# Replacements at a nanobody interface with a GIY-YIG domain

The target was a GIY-YIG domain-containing protein from the Patescibacteria group; the sequence used may be a single domain of it.

Target sequence: MKWLVYILLCDQKTYYVGITNNLDDRIKTHRMKKNIGTKEFSDIRLVYKEVQVNKLSAAKREKQLKGWTKAKKQALIDGNLELLKKLSLPRA

Starting binder, a 124-residue nanobody (VHH): QVQLVESGGGLVQAGDSLRLACAASGIIFIINVMGWFRQAPGKEREYIARITLITGYTYYADSVKGRYTISRDNAKNTAYLQMNSLKPEDTANYYCAASEPAVFNNGASEYDYWGQGTQVTVSS

Predicted starting complex, target first:
């Protein structure tokens, strides 16, 4: 069973990091405003996802990404490998 | 479903400029990156450029850097490729592509949606 770590862009300015084993259902939950972390936002856009081998590794990656600056998250979203190296981003 | 339709191709002279457009329609909120590839007869499909729709970040293949510019108009759901100083070796079928989130590299396998292509022919 695959686990995903994902990033949403909320109201074009706020990043939310989450994990799930069913991304489609989770996106429906966010858009139906049933997720406490995002229910106050009007616009939800999926901007990043990655596969993890299990829930434990996904939770560790989630915690790591939540601690990243906006600049690091944007570099990840852009696939900007050179900037990722310069920002010394850890890799899972 | 996302559909991509390219336009703007044609026959031009070496040194000319040309602007390609790619209009996206359908469930466009599921795509994060739009890009351009080209394929000359008998050759492998070649990456040209990409743009991240939410950030505007652009990335170019070395072969076109300085001559081509990718841009987007999010209100029209359209990506553009401005091609300047065209050479006969730029002759190819040009394809628009789009991906769902998490494009880390420039390979065609990272793109989920493709247009049918538009032909650009540069005569000497």
């Amino acid at each position: 069973m695959k686990w995903l770590v994902y990033i949403l862009l909320c109201d074009q300015k706020t990043y939310y990091v989450g994990i799930t084993n069913n991304l489609d259902d989770r996106i429906k939950t966010h858009r139906m405003k049933k997720n406490i972390g995002t229910k106050e936002f009007s616009d939800i856009r999926l901007v990043y996802k990655e596969v993890q081998v299990n829930k434990l590794s996904a939770a560790k990656r989630e915690k790591q990404l939540k601690g990243w600056t906006k600049a690091k998250k944007q570099a990840l979203i852009d696939g900007n490998l050179e900037l990722l190296k310069k920002l010394s981003l850890p890799r899972a | 479903q996302v559909q991509l339709v390219e336009s703007g191709g044609g026959l031009v002279q070496a040194g000319d400029s040309l602007r390609l457009a790619c209009a996206a329609s359908g469930i466009i909120f599921i795509i994060n990156v739009m890009g351009w590839f080209r394929q000359a007869p008998g050759k492998e499909r070649e990456y040209i450029a990409r743009i991240t729709l939410i950030t505007g970040y652009t990335y170019y293949a070395d072969s076109v850097k300085g001559r081509y510019t990718i841009s987007r108009d999010n209100a029209k759901n359209t990506a553009y490729l401005q091609m300047n100083s065209l050479k006969p070796e730029d002759t190819a079928n040009y394809y628009c592509a789009a991906s769902e989130p998490a494009v880390f590299n420039n390979g065609a396998s990272e793109y989920d949606y493709w247009g049918q292509g538009t032909q650009v022919t540069v005569s000497s």

The site on the target combined strand residues L9 and I44 to K49, helical residues D24, I27 and R31, and a stretch of helix and loop from Q74 to L81. Numbering is sequential along each chain and follows no antibody scheme.

Each mutant was made from the current lead, initially the starting binder, and compared with it. Every structure and outcome here reflects a prediction model's view of the interface, and none was measured in a lab.

## 1. F29E/Y57Q

In the binder, F29 of CDR1 rested against target R31, and Y57 of CDR2 lay over target D78 and N80. Introduced into this binder, F29E/Y57Q was a large setback for predicted binding. The mutant could not be placed reliably on the target, so there were no contacts to show which replacement was responsible. Neither was kept.

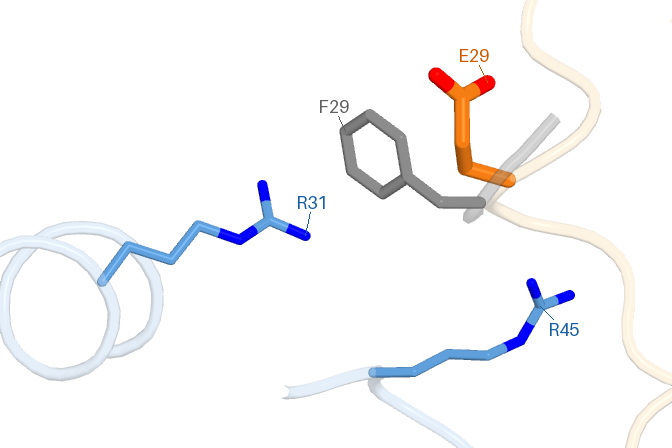
Binder F29E near target R31 and R45, with the old side chain in gray, the new one in orange and target residues in blue. Only one of the repeated predictions is pictured each time, with dashes for its possible hydrogen bonds; some don't hold up in repeat predictions, and the text doesn't count them.

## 2. Y57V/A102R

Binder Y57 covered target D78 and N80, while A102 in CDR3 only grazed target K49. Y57V/A102R in the binder weakened predicted binding to the target and left its position uncertain. Valine may have been too short to stand in for the ring, or arginine too large for the alanine's place. The pair was dropped.

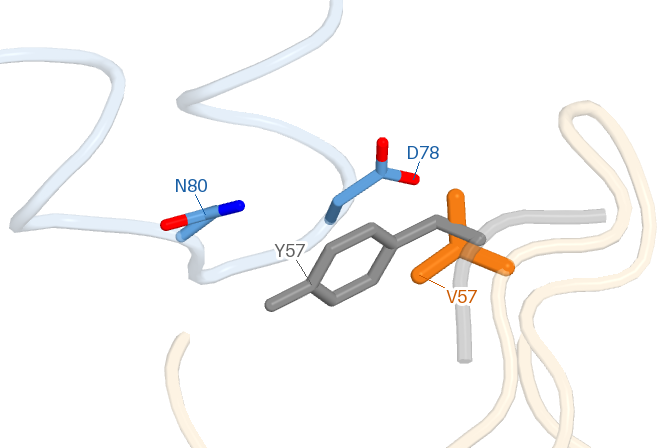
Binder Y57V with target D78 and N80.

## 3. I28T/F29D

In the binder's CDR1, I28 made marginal contact with target R45, and F29 leaned on target R31. The I28T/F29D mutant's computed binding outperformed that of the current lead. D29 formed a salt bridge with target R31, while T28 stayed at the fringe of R45. A carboxylate plausibly suited the arginine better than a phenyl ring, though the two replacements were not tested apart. Both were carried forward.

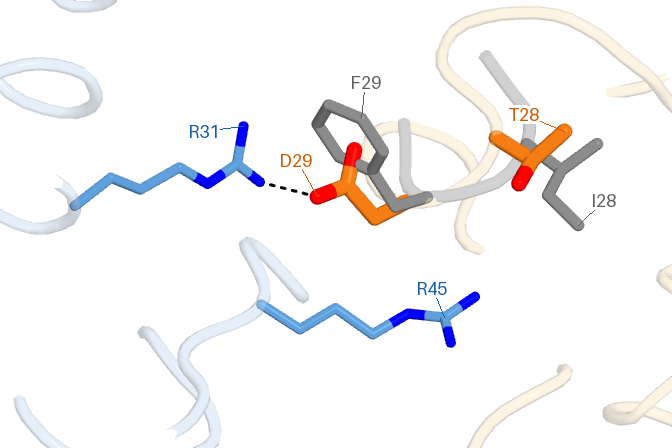
Binder F29D and I28T with target R31 and R45.

## 4. P101G

Binder P101 in CDR3 sat against target strand residues L46, V47 and Y48. The complex bearing P101G was predicted to be tighter than that of the current lead.

G101 itself only brushed target K49, and the gains appeared elsewhere. Binder N32 formed hydrogen bonds to the backbone of target V47 and I77, and binder A102 settled against I77, although binder R50 lost its bond to the backbone of target D78. Removing the rigid proline ring probably let the neighbouring residues seat more closely. This mutant became the current lead.

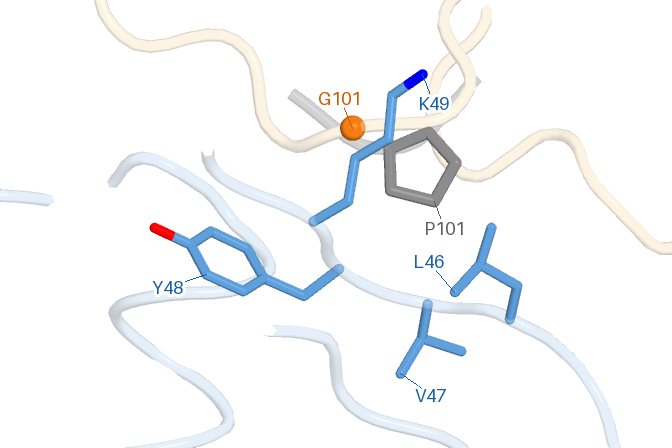
Binder P101G with target L46, V47, Y48 and K49.

## 5. F104Y

Binder F104 in CDR3 nestled among target Y48, L76, G79 and L81. The F104Y mutant was expected to bind less avidly than the current lead. Tyrosine kept those neighbours and added hydrogen bonds to target Y48 and the backbone of L76, so the contacts alone did not explain the loss. Burying a hydroxyl may have cost more than the new bonds repaid. F104 stayed.

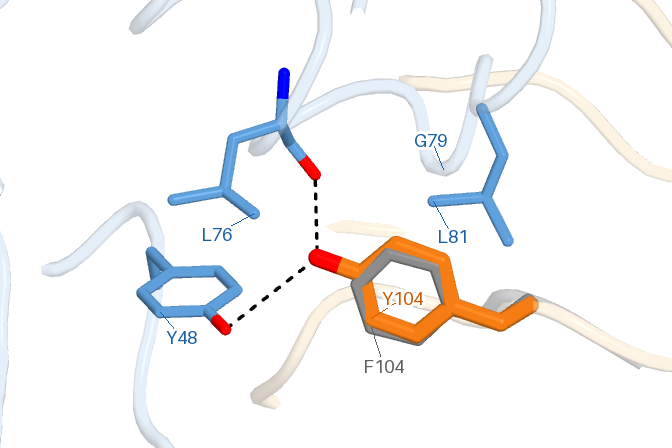
Binder F104Y with target Y48, L76, G79 and L81.

## 6. N32D

Binder N32 in CDR1 lay against target V47 and hydrogen-bonded to the backbone of both V47 and I77. Against the target, N32D made for a far worse predicted binder, with no dependable binding geometry. Aspartate is close to asparagine in shape, but it is charged and lacks the amide donor, so it probably could not satisfy a backbone carbonyl. N32 was retained.

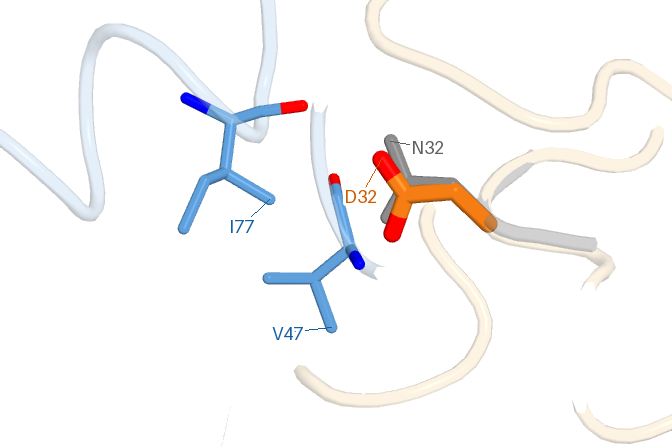
Binder N32D, laid onto the earlier design's pose, with target V47 and I77.

## 7. I31Q/Y57R

The backbone of binder I31 in CDR1 hydrogen-bonded to target R45, and binder Y57 contacted target D78 and N80. Introduced together, I31Q/Y57R was a setback for modelled binding.

Q31 held no stable contact, and R57 hydrogen-bonded to target N80 but left D78. Binder I30, I54 and E100 picked up target R45, Q74 and L46 respectively, while I54 left target L9 and V47 and the salt bridge from binder D29 to target R31 broke. The interface seemed to have shifted at a net cost, and the pair was discarded.

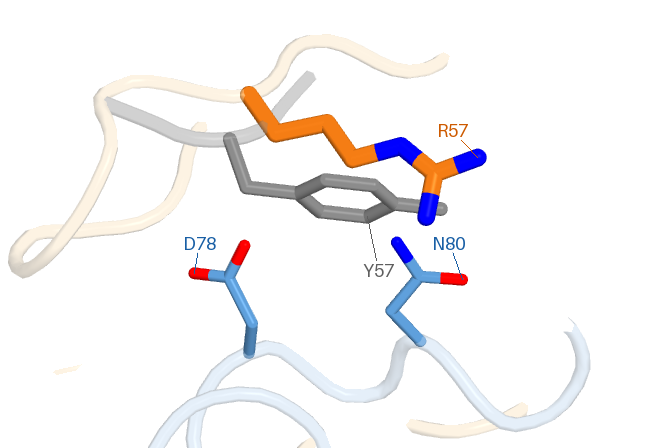
Binder Y57R with target D78 and N80.

## 8. I31K/L53P

Binder I31 bonded through its backbone to target R45, which L53 in CDR2 only just reached. I31K/L53P in the binder greatly weakened predicted binding, and no trustworthy complex emerged. Lysine may have been repelled by the arginine, or proline may have distorted CDR2. The current lead was unchanged.

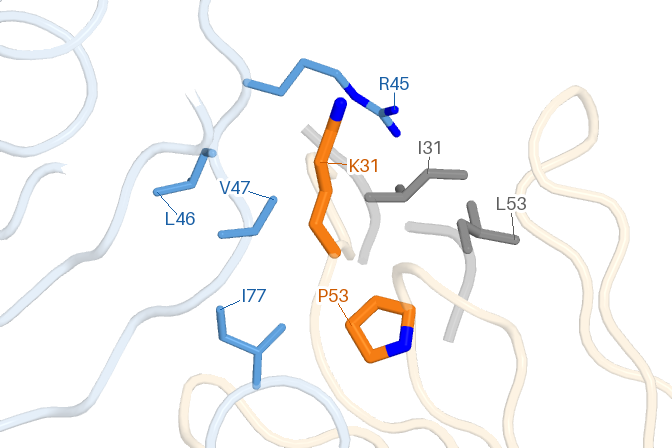
Binder I31K and L53P with target R45, L46, V47 and I77.

## 9. T55R/E100D

Binder T55 in CDR2 hydrogen-bonded to target D78, and E100 in CDR3 formed a salt bridge with target K49. The T55R/E100D mutant's computed binding fell far short of the current lead's.

R55 paired with target D78 and touched Q74, D100 kept the bridge to K49, and binder Y59 gained a bond to the D78 backbone. However, binder N32 lost its hydrogen bond to target I77, T52 lost its bond to D78, and Y57 left N80. Fitting in the long arginine may have displaced these neighbours, although the shorter acid could also have contributed. Neither replacement was kept.

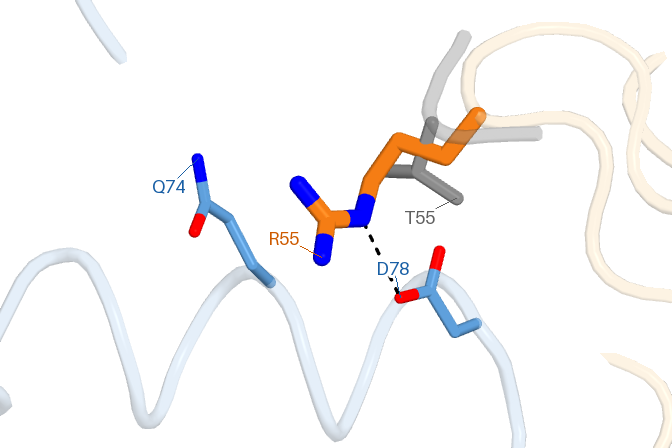
Binder T55R with target Q74 and D78.

## 10. Y57I/A102I

Binder Y57 lay across target D78 and N80, and binder A102 fitted against target Y48 and I77. The complex bearing Y57I/A102I was predicted to be much looser than that of the current lead, and its arrangement was unresolved. Crowding at position 102 and loss of the flat ring at 57 were both plausible causes. The mutant was set aside.

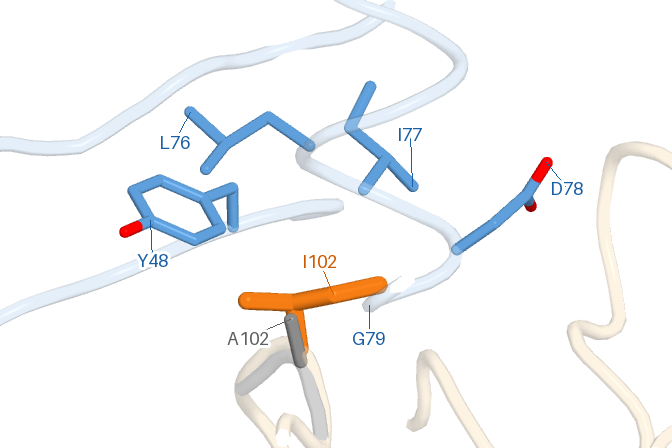
Binder A102I, laid onto the earlier design's pose, with target Y48 and L76 to G79.

## 11. R50I/E100Q

Binder R50 in CDR2 now only skimmed target D78 and G79, while binder E100 paired with target K49. The R50I/E100Q mutant was expected to bind far less avidly than the current lead, and it had no reliable placement. R50 may have supplied useful charge near D78 or supported the binder's own loops, but its role could not be separated from that of E100. Both original residues stayed.

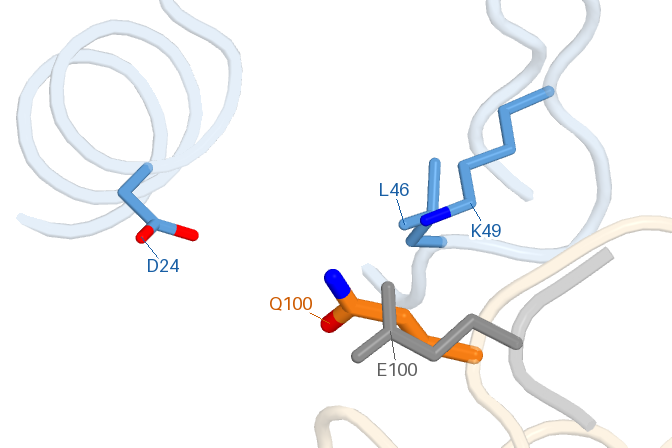
Binder E100Q with target D24, L46 and K49.

## 12. T52N/Y111W

Binder T52 in CDR2 touched and hydrogen-bonded to target D78, whereas Y111 in CDR3 had no consistent target contact. Against the target, T52N/Y111W made for a much worse predicted binder. Its position on the target was uncertain. Asparagine may have failed to reproduce the threonine's short hydroxyl reach, though an indirect effect of tryptophan on CDR3 remained possible. The pair was dropped.

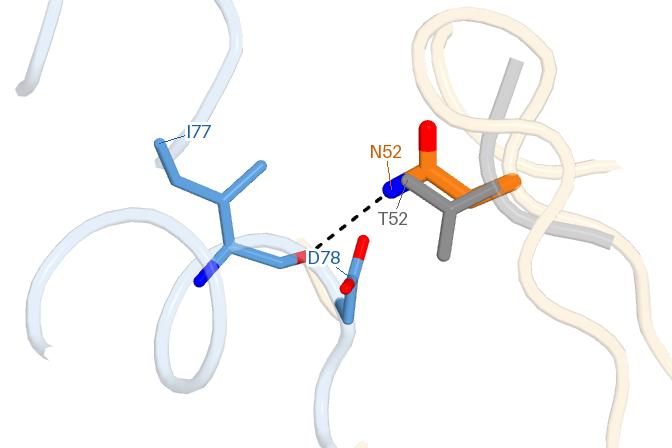
Binder T52N with target I77 and D78.

## 13. I54V/G107S

Binder I54 in CDR2 pressed against target L9, R45 and V47, and G107 in CDR3 made no lasting contact. Introduced into this binder, I54V/G107S was an improvement for predicted binding.

V54 kept target L9 and V47 but released R45, and S107 still had no stable partner on the target. The backbone of binder T28 gained a hydrogen bond to target R45, R50 regained its bond to the D78 backbone, and T52 reached I77. The smaller valine may have allowed a closer fit, or serine may have steadied CDR3. Both were carried into the current lead.

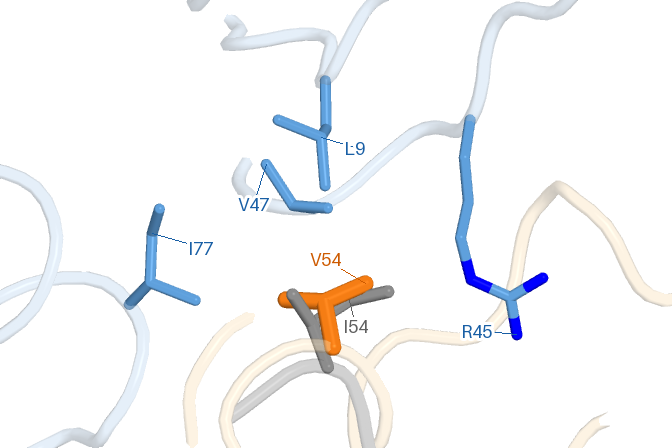
Binder I54V with target L9, R45, V47 and I77.

## 14. F104W

Binder F104 still occupied the patch formed by target Y48, L76, G79 and L81. F104W in the binder sharply weakened modelled binding. Tryptophan kept L76, G79 and L81 but lost Y48. Binder R50 also lost its bond to target D78, and T52 its contact with I77, suggesting that the larger ring pushed the surfaces apart. Phenylalanine was retained.

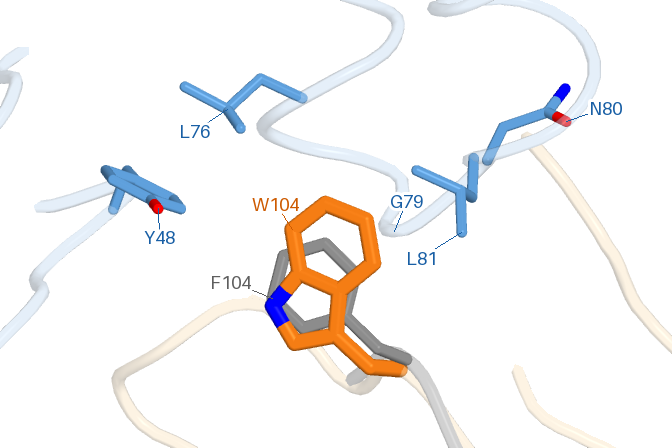
Binder F104W with target Y48, L76, G79, N80 and L81.

## 15. E100K

Binder E100 lay alongside target K49 and formed a salt bridge with it. The E100K mutant's computed binding roughly paralleled that of the current lead. K100 bridged to target D24 instead and rested on L46 and K49, while binder N32 lost its bond to target I77 and T52 slipped off the same residue. With both an acid and a base within reach, this position apparently accepted either charge. The replacement was not adopted.

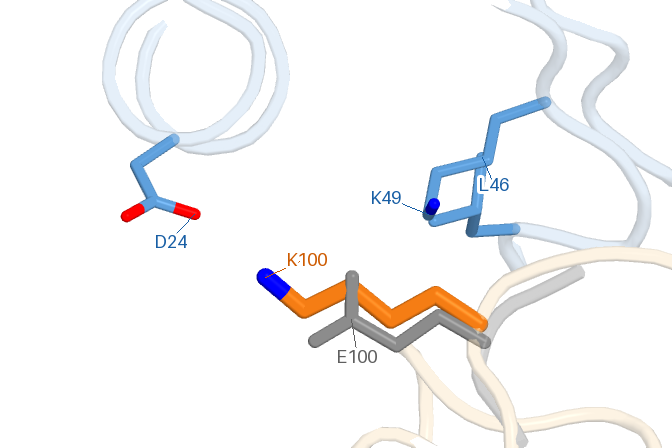
Binder E100K with target D24, L46 and K49.

## 16. L53W

Binder L53 made only glancing contact with target R45. The complex bearing L53W was predicted to be looser than that of the current lead. Tryptophan lay more fully against R45, so the contacts offered no explanation; its bulk may have strained CDR2. L53 stayed.

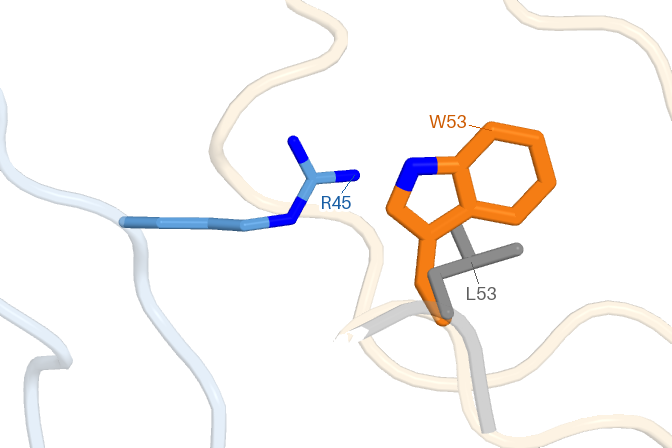
Binder L53W with target R45.

## 17. Y57F

Binder Y57 rested on target D78 and N80. The Y57F mutant was expected to bind about as well as the current lead. Phenylalanine preserved both contacts, suggesting that the ring did the work and the hydroxyl added little. With no clear gain, Y57 was kept.

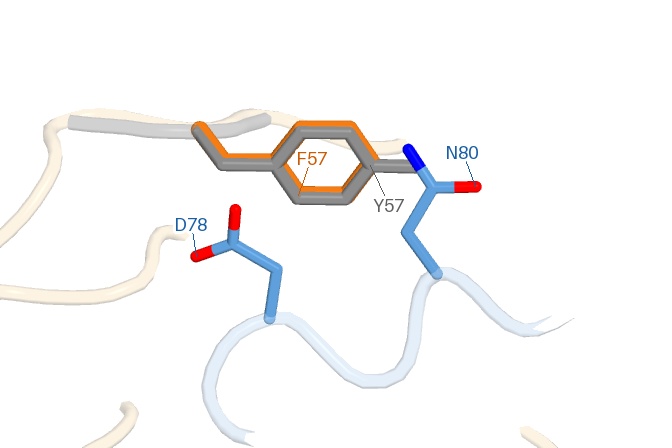
Binder Y57F with target D78 and N80.

## The final design and what the target wants

The best design was mutant 13, which carried I28T/F29D/I54V/P101G/G107S. Its predicted binding was far better than the starting binder's, and its interface was modelled with confidence.

Final sequence: QVQLVESGGGLVQAGDSLRLACAASGITDIINVMGWFRQAPGKEREYIARITLVTGYTYYADSVKGRYTISRDNAKNTAYLQMNSLKPEDTANYYCAASEGAVFNNSASEYDYWGQGTQVTVSS

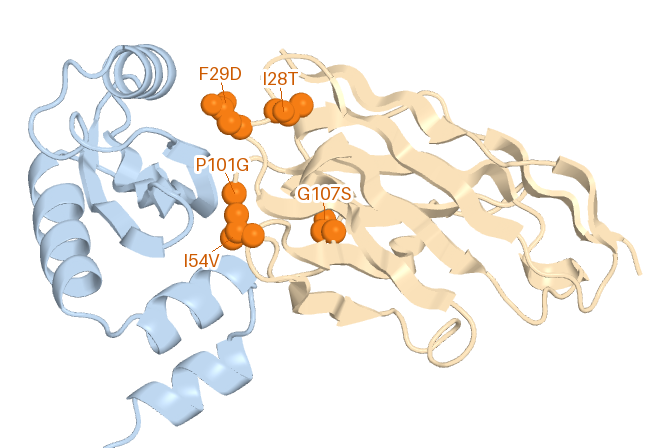
The whole final complex, with the target in pale blue, the binder in pale orange and side chains that differ from the start as orange spheres.

In CDR1, the predictions favored close hydrogen bonding along the target strand. The backbones of binder T28 and I31 engaged target R45, and D29 combined a salt bridge to target R31 with a main-chain bond to L46. Position 32 called for a neutral amide to link the backbones of target V47 and I77.

In CDR2, they favored the small hydroxyl side chains of T52 and T55 around target D78, with R50 reaching its backbone. A compact hydrophobic residue at binder position 54 suited target L9 and V47. Tyrosine or phenylalanine served at 57; every mutant lacking that ring fared worse, though each also carried a second replacement.

In CDR3, they favored glycine at 101, the small A102 against target Y48 and I77, and phenylalanine at 104, where neither an added hydroxyl nor a larger ring matched it. Binder position 100 tolerated glutamate or lysine.

The predictions argued against an acid at binder position 32 and tryptophan at 53 or 104, and, less certainly, against larger side chains at 52, 55 and 102. An extra hydrogen bond or salt bridge did not ensure better predicted binding. Each improved mutant included a smaller side chain at the interface, and in two of them the new contacts formed at other positions.